Mutational analysis of a nanobody against an ABC-type polar-amino-acid transporter

Target, an ABC-type polar-amino-acid transporter (possibly a single domain): MADNTQSQAAQVTDDNEVVVSIRDLHKTYDGETVILKGIDLDVHRGEVVVVLGPSGSGKSTMLRCVNLLETPTSGQIVFEGQDITAKGVDINAVRQKLGMVFQQFNLFPHLSVKKNVMIAQEKVLKRSPEEAERIAVEELTKVGLAERIDFMPSQLSGGQQQRVAIARALAMNPHVMLFDEATSALDPELVRDVLGVMRDLAREGMTMIVVTHEMGFARDVADRVVFMDGGVIVEQGTPEEVFDHPKSERTKEFLGNIKDV

Starting nanobody, numbered sequentially along the chain: QVQLVETGGGLVQPGGSLKLSCAASGSVINRYTMGWYRQAPGKQRELVATMFVGGATLSEDSVKGRFTISRDNAKNTVYLQMNSLKPEDTAVYYCNALRPYRLYLDYWGQGTQVTVSS

Here is the predicted structure of the unmutated complex.
Amino acid sequence: MADNTQSQAAQVTDDNEVVVSIRDLHKTYDGETVILKGIDLDVHRGEVVVVLGPSGSGKSTMLRCVNLLETPTSGQIVFEGQDITAKGVDINAVRQKLGMVFQQFNLFPHLSVKKNVMIAQEKVLKRSPEEAERIAVEELTKVGLAERIDFMPSQLSGGQQQRVAIARALAMNPHVMLFDEATSALDPELVRDVLGVMRDLAREGMTMIVVTHEMGFARDVADRVVFMDGGVIVEQGTPEEVFDHPKSERTKEFLGNIKDV
Amino acid sequence: QVQLVETGGGLVQPGGSLKLSCAASGSVINRYTMGWYRQAPGKQRELVATMFVGGATLSEDSVKGRFTISRDNAKNTVYLQMNSLKPEDTAVYYCNALRPYRLYLDYWGQGTQVTVSS
């Protein structure tokens, strides 16, 4: 029998829970190169947040701090009630719940598509090979690659490789998906299928933080758009508020450059 | 609140075909992973076929090649085309709508009986 209600009294409603809380986040490299200058951002369960901004704005650095691939210089990140910037945190346990997809595909070239999706399930989650395979087949089917599970990465287009990377992240049962310029290295004809998978995840209720330049994607699925420039959040709001009624001249300038293309 | 109503069940001879329908109201089905399940007398309910939000499908081994799940978004309806029916397919068939990444908010229909018998 499926439990389609919150029968346990301790359950919290999805719509108001803050899943990722970022407070006064700073990042400086080598003591001199300042990238983030105080970021405050909350992401709620089931919320799709799209982060826009020019190159060098700090978008990717912020996202990598959330995943603890970059260590913040100061500030706090709380994930599902746990301060993940505190000392003594089990970083590997946190990363299991944060699926991340990079611009680079990062597939193991010597493993098949199926084995790329299986390996972390077996090694990190300690799943049996049979369970890992079942889940890999399900996730690859979901992203439209059921007919290619036995292929090697070299036999796939860049768009197909990126969809494998998404399936790999999903196989770990993440609570939040982080996308760091997932389509930026793809030829334009390959972008649509990857964005399609991301749209499907958004429609299925995945909590997502997406660093991208794809304005159409943001309009289609974002609950909130965050515009960053110079290491700070300049403004944020619904896609309508930010795209159609920008308040900041920096935002207007950025949007004007994109629209002229 | 999604409400699901299955229709199209009935009595059919072995080797025959049926097409089940699951009409949804209260929300659009393209936001849900849609599933068909079945429960034979004395057995646990089991998944038969799944349609993901993006349109990809997955069928369980016992029905692969014989059953096809499909969706008509304009009619807000999911179908199960059942071919080459066997007595072992006799069960109540249930439609399910699920959003897998929210706190499990899933909905079930009341079911439709399929009986495969001479």
């Amino acid at each position: 029998m499926a439990d389609n209600t919150q029968s346990q009294a301790a359950q919290v409603t999805d719509d108001n829970e803050v899943v990722v809380s970022i407070r006064d986040l700073h990042k400086t490299y080598d003591g001199e190169t300042v990238i983030l200058k105080g970021i405050d951002l909350d992401v709620h369960r089931g919320e799709v947040v799209v982060v826009l901004g020019p190159s060098g704005s700090g978008k990717s650095t912020m996202l990598r701090c959330v995943n603890l691939l970059e260590t913040p210089t100061s500030g706090q990140i709380v994930f599902e009630g746990q301060d993940i910037t505190a000392k003594g945190v089990d970083i590997n346990a946190v990363r299991q719940k944060l699926g991340m997809v990079f611009q680079q595909f990062n597939l193991f070239p010597h493993l098949s598509v199926k084995k790329n999706v299986m390996i972390a399930q077996e090694k990190v989650l300690k799943r049996s090979p049979e369970e890992a395979e079942r889940i890999a087949v399900e996730e690859l089917t979901k992203v439209g690659l059921a007919e290619r599970i036995d292929f090697m990465p070299s036999q796939l287009s860049g768009g197909q490789q990126q969809r494998v990377a998404i399936a790999r992240a999903l196989a770990m049962n993440p609570h939040v998906m982080l996308f760091d310029e997932a389509t930026s290295a793809l030829d334009p004809e390959l972008v649509r299928d990857v964005l399609g998978v991301m749209r499907d995840l958004a429609r299925e209720g995945m909590t997502m933080i997406v660093v991208t330049h794809e304005m159409g994607f943001a309009r289609d699925v974002a609950d909130r758009v965050v515009f960053m420039d110079g290491g700070v959040i300049v403004e944020q709001g619904t896609p309508e508020e930010v795209f159609d009624h920008p308040k900041s001249e920096r935002t207007k300038e950025f949007l004007g450059n994109i629209k002229d293309v | 609140q999604v409400q699901l109503v299955e229709t199209g069940g009935g009595l059919v001879q072995p080797g025959g075909s049926l097409k089940l329908s699951c009409a949804a109201s209260g929300s659009v089905i393209n936001r849900y992973t849609m599933g068909w399940y079945r429960q034979a007398p004395g057995k646990q309910r089991e998944l038969v076929a799944t349609m993901f939000v993006g349109g990809a499908t997955l069928s369980e081994d016992s029905v692969k090649g014989r059953f096809t799940i499909s969706r008509d978004n304009a009619k807000n309806t999911v179908y199960l085309q059942m071919n080459s029916l066997k007595p072992e397919d006799t069960a109540v068939y249930y439609c399910n709508a699920l959003r897998p990444y929210r706190l499990y908010l899933d909905y079930w229909g009341q079911g439709t009986q399929v009986t495969v018998s001479s």

All structures and binding outcomes described here are computed predictions rather than measurements.

1. The first round makes Gly54Val in the nanobody's CDR2, with Pro100Ile and Asp106Tyr in CDR3. Pro100 rests against target Glu204, while Gly54 and Asp106 only graze target Asp200 and Asn4, respectively. The variant is predicted to bind far less strongly than the starting design, which remains the reference. No reliable binding pose emerges, and the three effects cannot be separated.

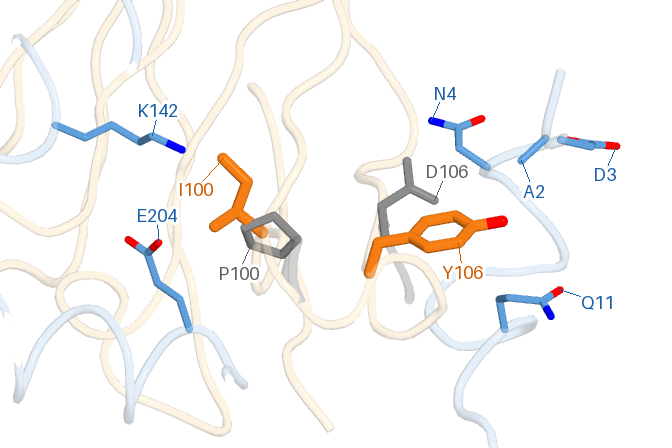
Asp106Tyr and Pro100Ile with target Asn4, Lys142 and Glu204, showing old side chains in gray, new ones in orange and target residues in blue. Dashes in these pictures mark polar contacts in a single prediction; the text goes by what most predictions agree on, which may be fewer bonds.

2. Arg99Phe and Tyr101Phe alter CDR3. Arg99 hydrogen-bonds to the backbone of target Arg203; Tyr101 hydrogen-bonds to target Lys142 and lies against Leu201, Glu204, Gly205 and Met206. The computed verdict is strongly detrimental, with no dependable pose. Phenylalanine can make neither side-chain hydrogen bond, which may explain the loss.

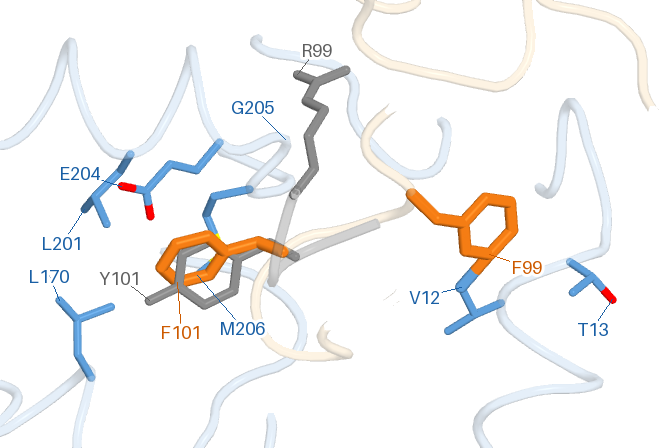
Tyr101Phe and Arg99Phe with target Leu201, Glu204 and Met206.

3. Arg99His and Tyr101Trp replace the same residues, which contact target Arg203 and the patch around Leu201. The pair greatly reduces predicted binding and leaves the pose uncertain. Both new rings can donate hydrogen bonds, but histidine may lack the reach and tryptophan the fit.

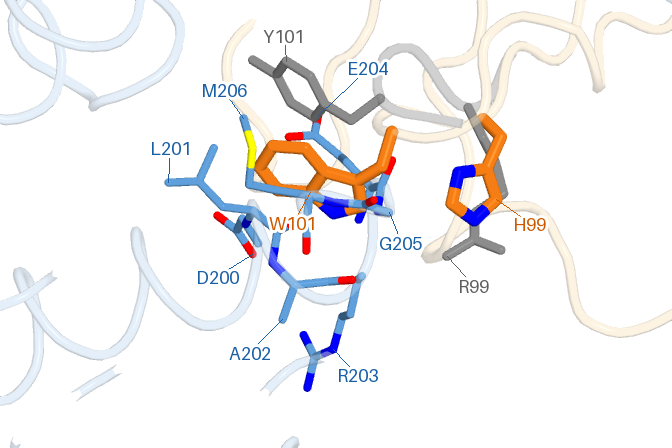
Tyr101Trp and Arg99His, superposed on the reference pose, with target Leu201, Arg203 and Glu204.

4. Tyr101Phe returns with Arg102Gly and Tyr104Phe. Beside Tyr101's bond to target Lys142, Arg102 forms a salt bridge with target Asp15 and leans on Gly205, while Tyr104 brushes target Gln6. Modelled binding is much weaker than for the reference, without a settled pose. Removing Arg102's charge and contact surface could contribute, although no mutation is isolated.

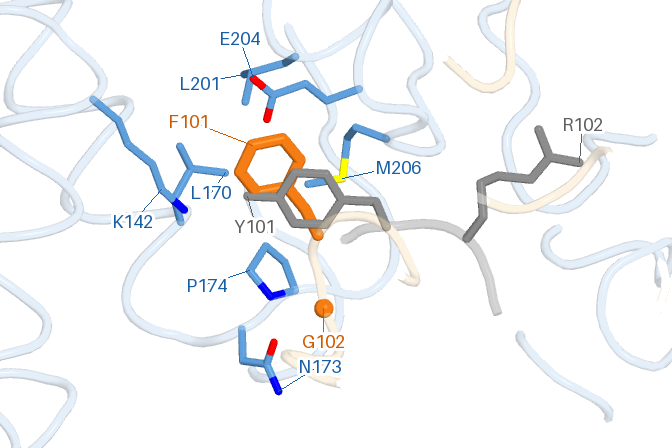
Tyr101Phe and Arg102Gly with target Lys142, Leu201 and Met206.

5. Val53Gly removes a CDR2 side chain that sits against Asp200, Arg203 and Glu204 at the end of a target helix. The mutation is predicted to be beneficial, and the variant becomes the reference. The Gly53 backbone hydrogen-bonds to target Glu204, while binder Thr33 loses its bond to that residue. Glycine probably lets the loop approach closely, offering the glutamate a polar partner in place of a hydrophobic branch.

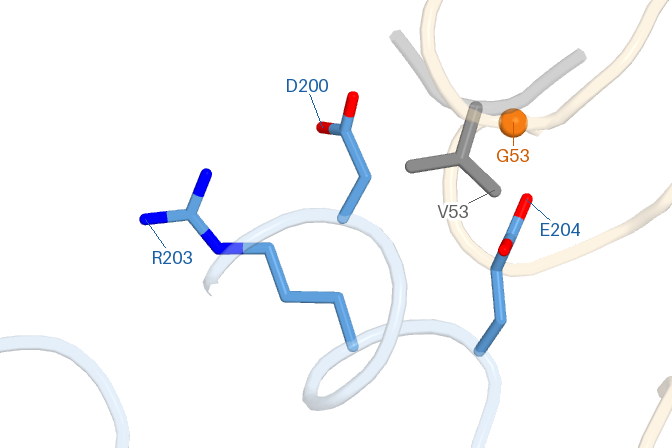
Val53Gly with target Asp200, Arg203 and Glu204.

6. Arg99Lys changes a residue that now hydrogen-bonds to the backbones of target Arg203 and Glu204 and also rests on the latter. Expected binding falls sharply, and no pose is trustworthy. Positive charge alone therefore seems insufficient; arginine's longer reach and flat, multiple-donor tip may better suit the carbonyls exposed at a helix end.

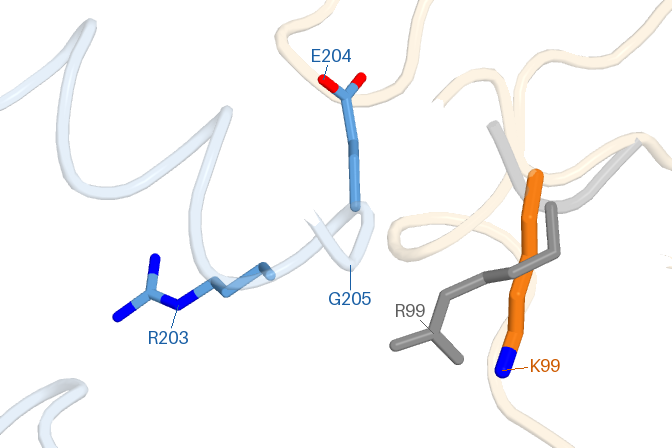
Arg99Lys, superposed on the reference pose, with target Arg203, Glu204 and Gly205.

7. Tyr104Glu places an acid at a CDR3 position with no persistent target contact in the reference. The variant is predicted to bind far more weakly, and its placement is unresolved. The contacts do not explain this result.

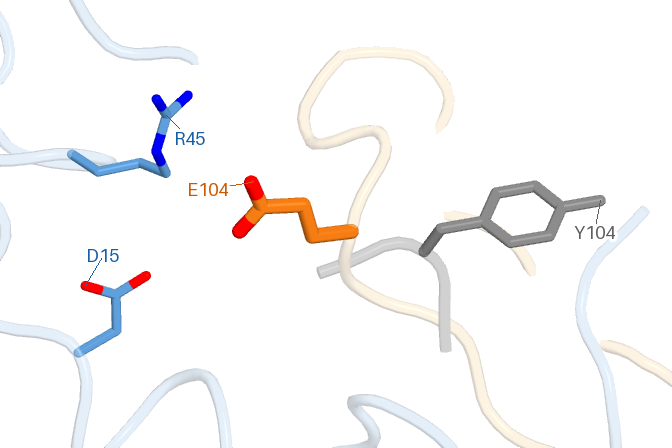
Tyr104Glu with target Asp15 and Arg45.

8. Arg99Tyr, Tyr101His and Leu103His are combined. Arg99 bonds to the target's helix end, Tyr101 spans target Lys142, Leu201, Glu204 and Met206, and Leu103 has no stable partner. The prediction is heavily unfavorable and gives no clear pose. Losing the arginine may suffice, given round 6.

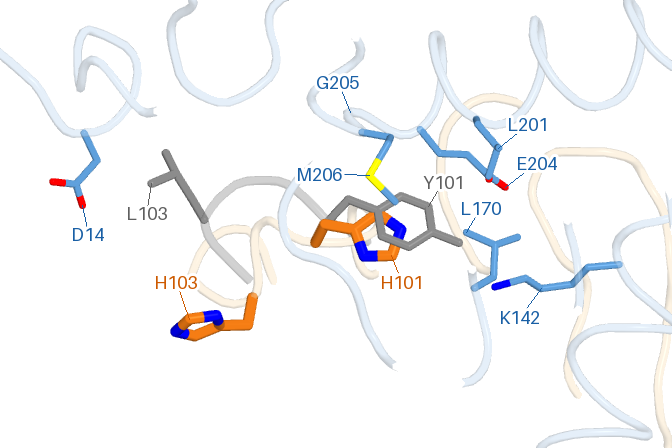
Tyr101His and Leu103His, superposed on the reference pose, with target Asp14, Lys142 and Leu201.

9. Arg99Lys and Tyr104Glu are paired, replacing the arginine bonded to target Arg203 and Glu204 and a tyrosine without lasting contacts. Computed binding drops steeply, again with an undefined pose. Neither mutation evidently compensates for the other.

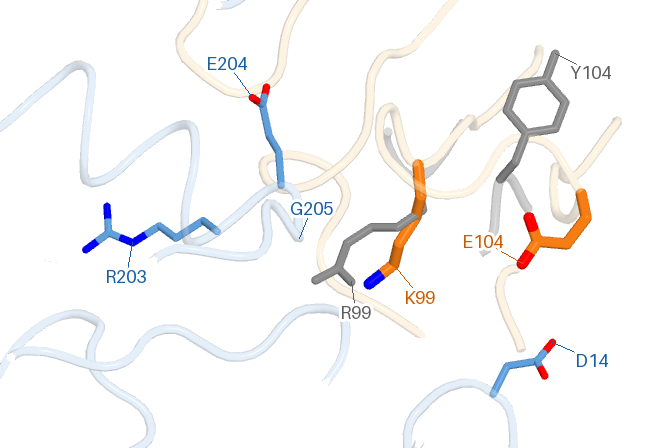
Arg99Lys and Tyr104Glu, superposed on the reference pose, with target Asp14, Arg203 and Glu204.

10. Phe52Tyr alters a CDR2 ring lying on Glu138 and Lys142 of a second target helix, and Pro100Leu replaces the proline against target Glu204. Predicted binding is about as strong as for the reference, which is retained. The pose shifts: Tyr52 hydrogen-bonds to Glu138, and Leu100 contacts Lys142 and Glu204. Target Glu204 also gains hydrogen bonds from Thr33 and the backbones of Leu100 and Tyr101. These extra bonds bring no net gain, for reasons the contacts leave unclear.

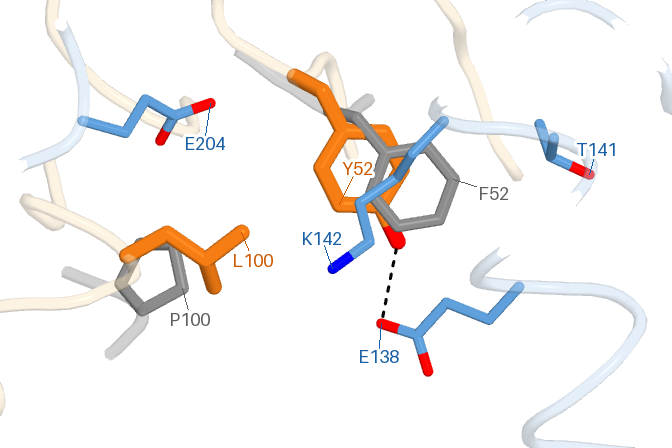
Phe52Tyr and Pro100Leu with target Glu138, Lys142 and Glu204.

11. Leu98Arg, Pro100Leu and Tyr104Glu all fall in CDR3; of the old residues, only Pro100 holds a steady contact, with target Glu204. The combination is computed to be beneficial and becomes the reference. In a shifted pose, Arg98 skims target Glu204 and Glu104 skims target Gln8. Leu100 rests on target Lys142 and Glu204, and Thr33 and the backbones of Leu100 and Tyr101 again bond to Glu204. Replacing proline frees a backbone NH and may let the loop settle, but no single mutation can be credited. Tyr104Glu, damaging alone, is accommodated in this context.

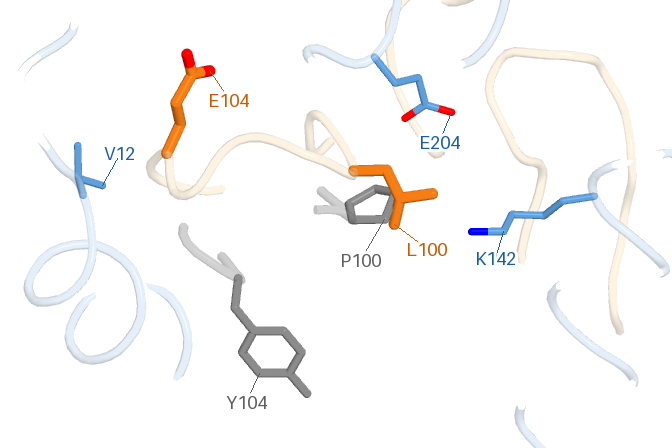
Pro100Leu and Tyr104Glu with target Val12, Lys142 and Glu204.

12. Arg31Gln in CDR1 accompanies Tyr101Leu and Arg102Ala. Arg31 lightly touches target Arg203 and Glu204, Tyr101's patch now includes target Leu170, and Arg102 lies on target Gly46 and Gly205. The mutations greatly reduce modelled binding, leaving no credible pose. Smaller side chains probably cover the site poorly, and two positive charges near acidic residues disappear.

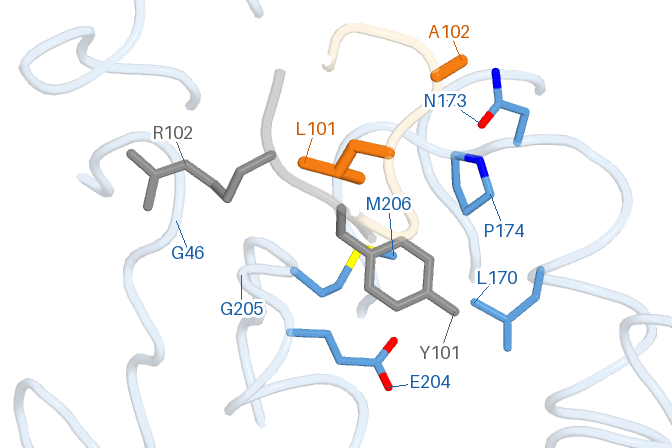
Tyr101Leu and Arg102Ala with target Gly46, Leu170 and Gly205.

13. Phe52Lys, Arg98Asn and Arg102Leu replace, respectively, the ring on target Glu138 and Lys142, a marginal contact with target Glu204, and the arginine on target Gly46 and Gly205. The variant is expected to bind far less strongly and has no secure pose. Loss of aromatic packing or of either arginine could be responsible.

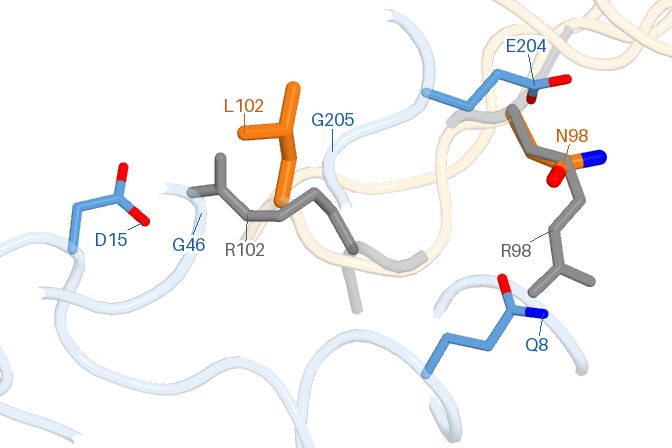
Arg102Leu and Arg98Asn, superposed on the reference pose, with target Asp15, Gly46 and Glu204.

14. Tyr32Phe in CDR1 joins Leu100Ile and Tyr101Trp. Tyr32 only grazes target Glu204, whereas Leu100 and Tyr101 both engage target Lys142 and Glu204. The predicted effect is severely detrimental. Phe32 still grazes Glu204 and Trp101 covers the same patch, but Trp101 loses both hydrogen bonds, Ile100 keeps only Lys142, and Thr33 loses its backbone bond to Glu204. Isoleucine's branching near the backbone or tryptophan's bulk may distort the loop around that glutamate.

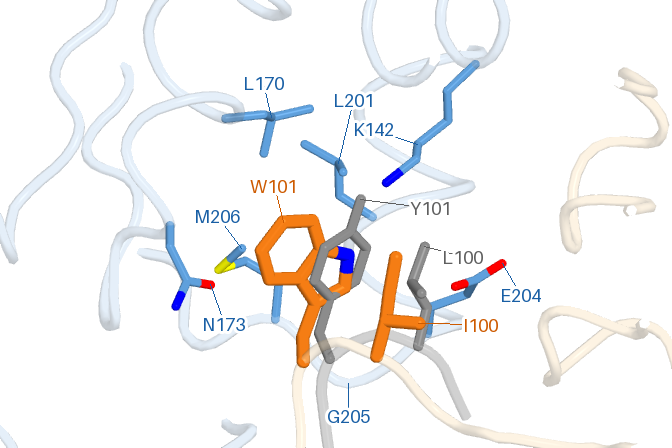
Tyr101Trp and Leu100Ile with target Lys142, Leu170 and Glu204.

15. Phe52Asp replaces the ring on target Glu138 and Lys142 with a short acid. Predicted binding declines drastically, and no convincing pose remains. Aspartate probably cannot cover the aliphatic stems of these side chains as phenylalanine and tyrosine do, and Glu138 may repel it.

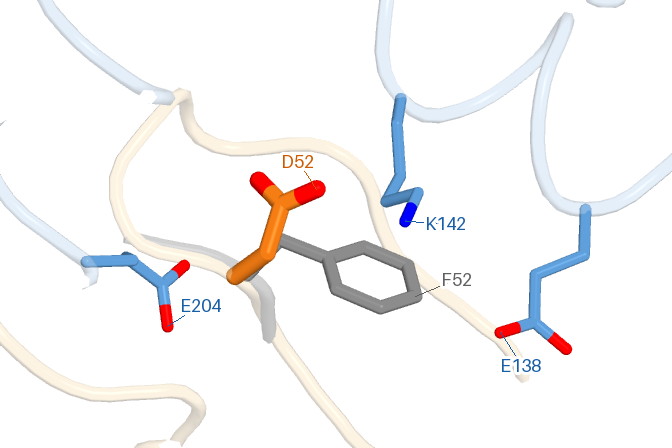
Phe52Asp, superposed on the reference pose, with target Glu138, Lys142 and Glu204.

16. Ala56Gly trims a CDR2 residue resting on target Thr141, and Leu105Arg replaces a CDR3 residue that brushes target Ala9. The variant is predicted to bind more strongly and becomes the reference. The pose shifts, with Gly56 only skimming Thr141, Phe52 gaining contact with it, and Arg105 finding no steady partner. Removing the methyl may make room for Phe52, although the two mutations are not separated. Tyr101 loses its bond to target Lys142, so that bond appears dispensable here.

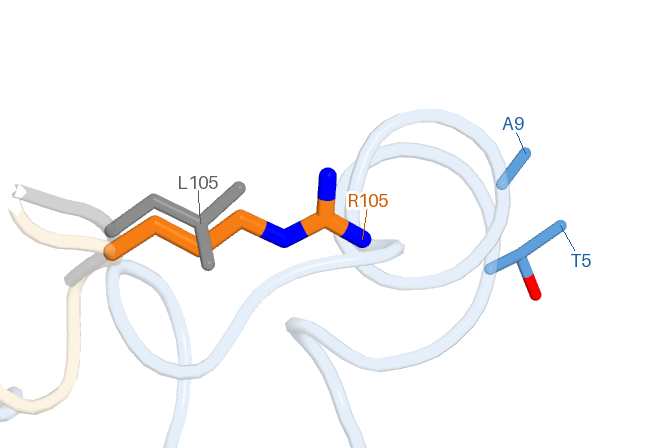
Leu105Arg with target Thr5 and Ala9.

The best design carries Val53Gly, Ala56Gly, Leu98Arg, Pro100Leu, Tyr104Glu and Leu105Arg. It has a confidently modelled interface and is predicted to bind far better than the starting nanobody.

Final sequence: QVQLVETGGGLVQPGGSLKLSCAASGSVINRYTMGWYRQAPGKQRELVATMFGGGGTLSEDSVKGRFTISRDNAKNTVYLQMNSLKPEDTAVYYCNARRLYRLERDYWGQGTQVTVSS

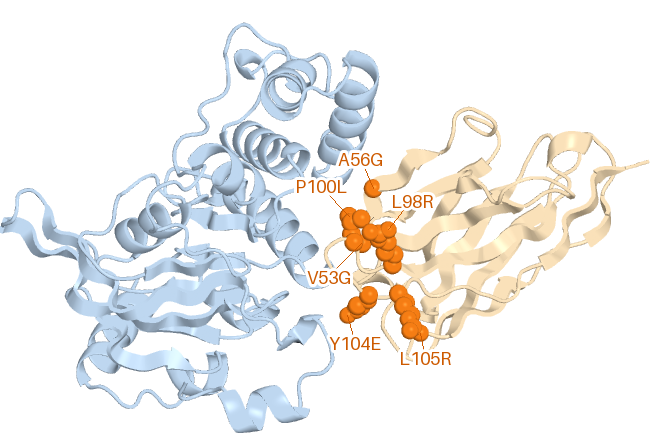
The final complex, with the target in pale blue, the nanobody in pale orange and side chains that differ from the start as orange spheres.

The predictions favor a binder that surrounds target Glu204 with hydrogen bonds, here from Thr33 and the backbones of Gly53, Leu100 and Tyr101. Position 53 is better as glycine than valine, and position 99 favors arginine, bonded to the backbone of target Arg203. Binder Tyr101 covers target Leu170, Leu201, Gly205 and Met206, and Arg102 reaches target Asp15; every replacement of either fares poorly, though always alongside other mutations. On the second target helix, Glu138, Thr141 and Lys142 favor an aromatic ring at binder position 52, flanked by Leu58 and Leu100. The predictions argue against charge at 52, against even lysine at 99, and against assuming that a position without contacts, such as 104, can be changed freely.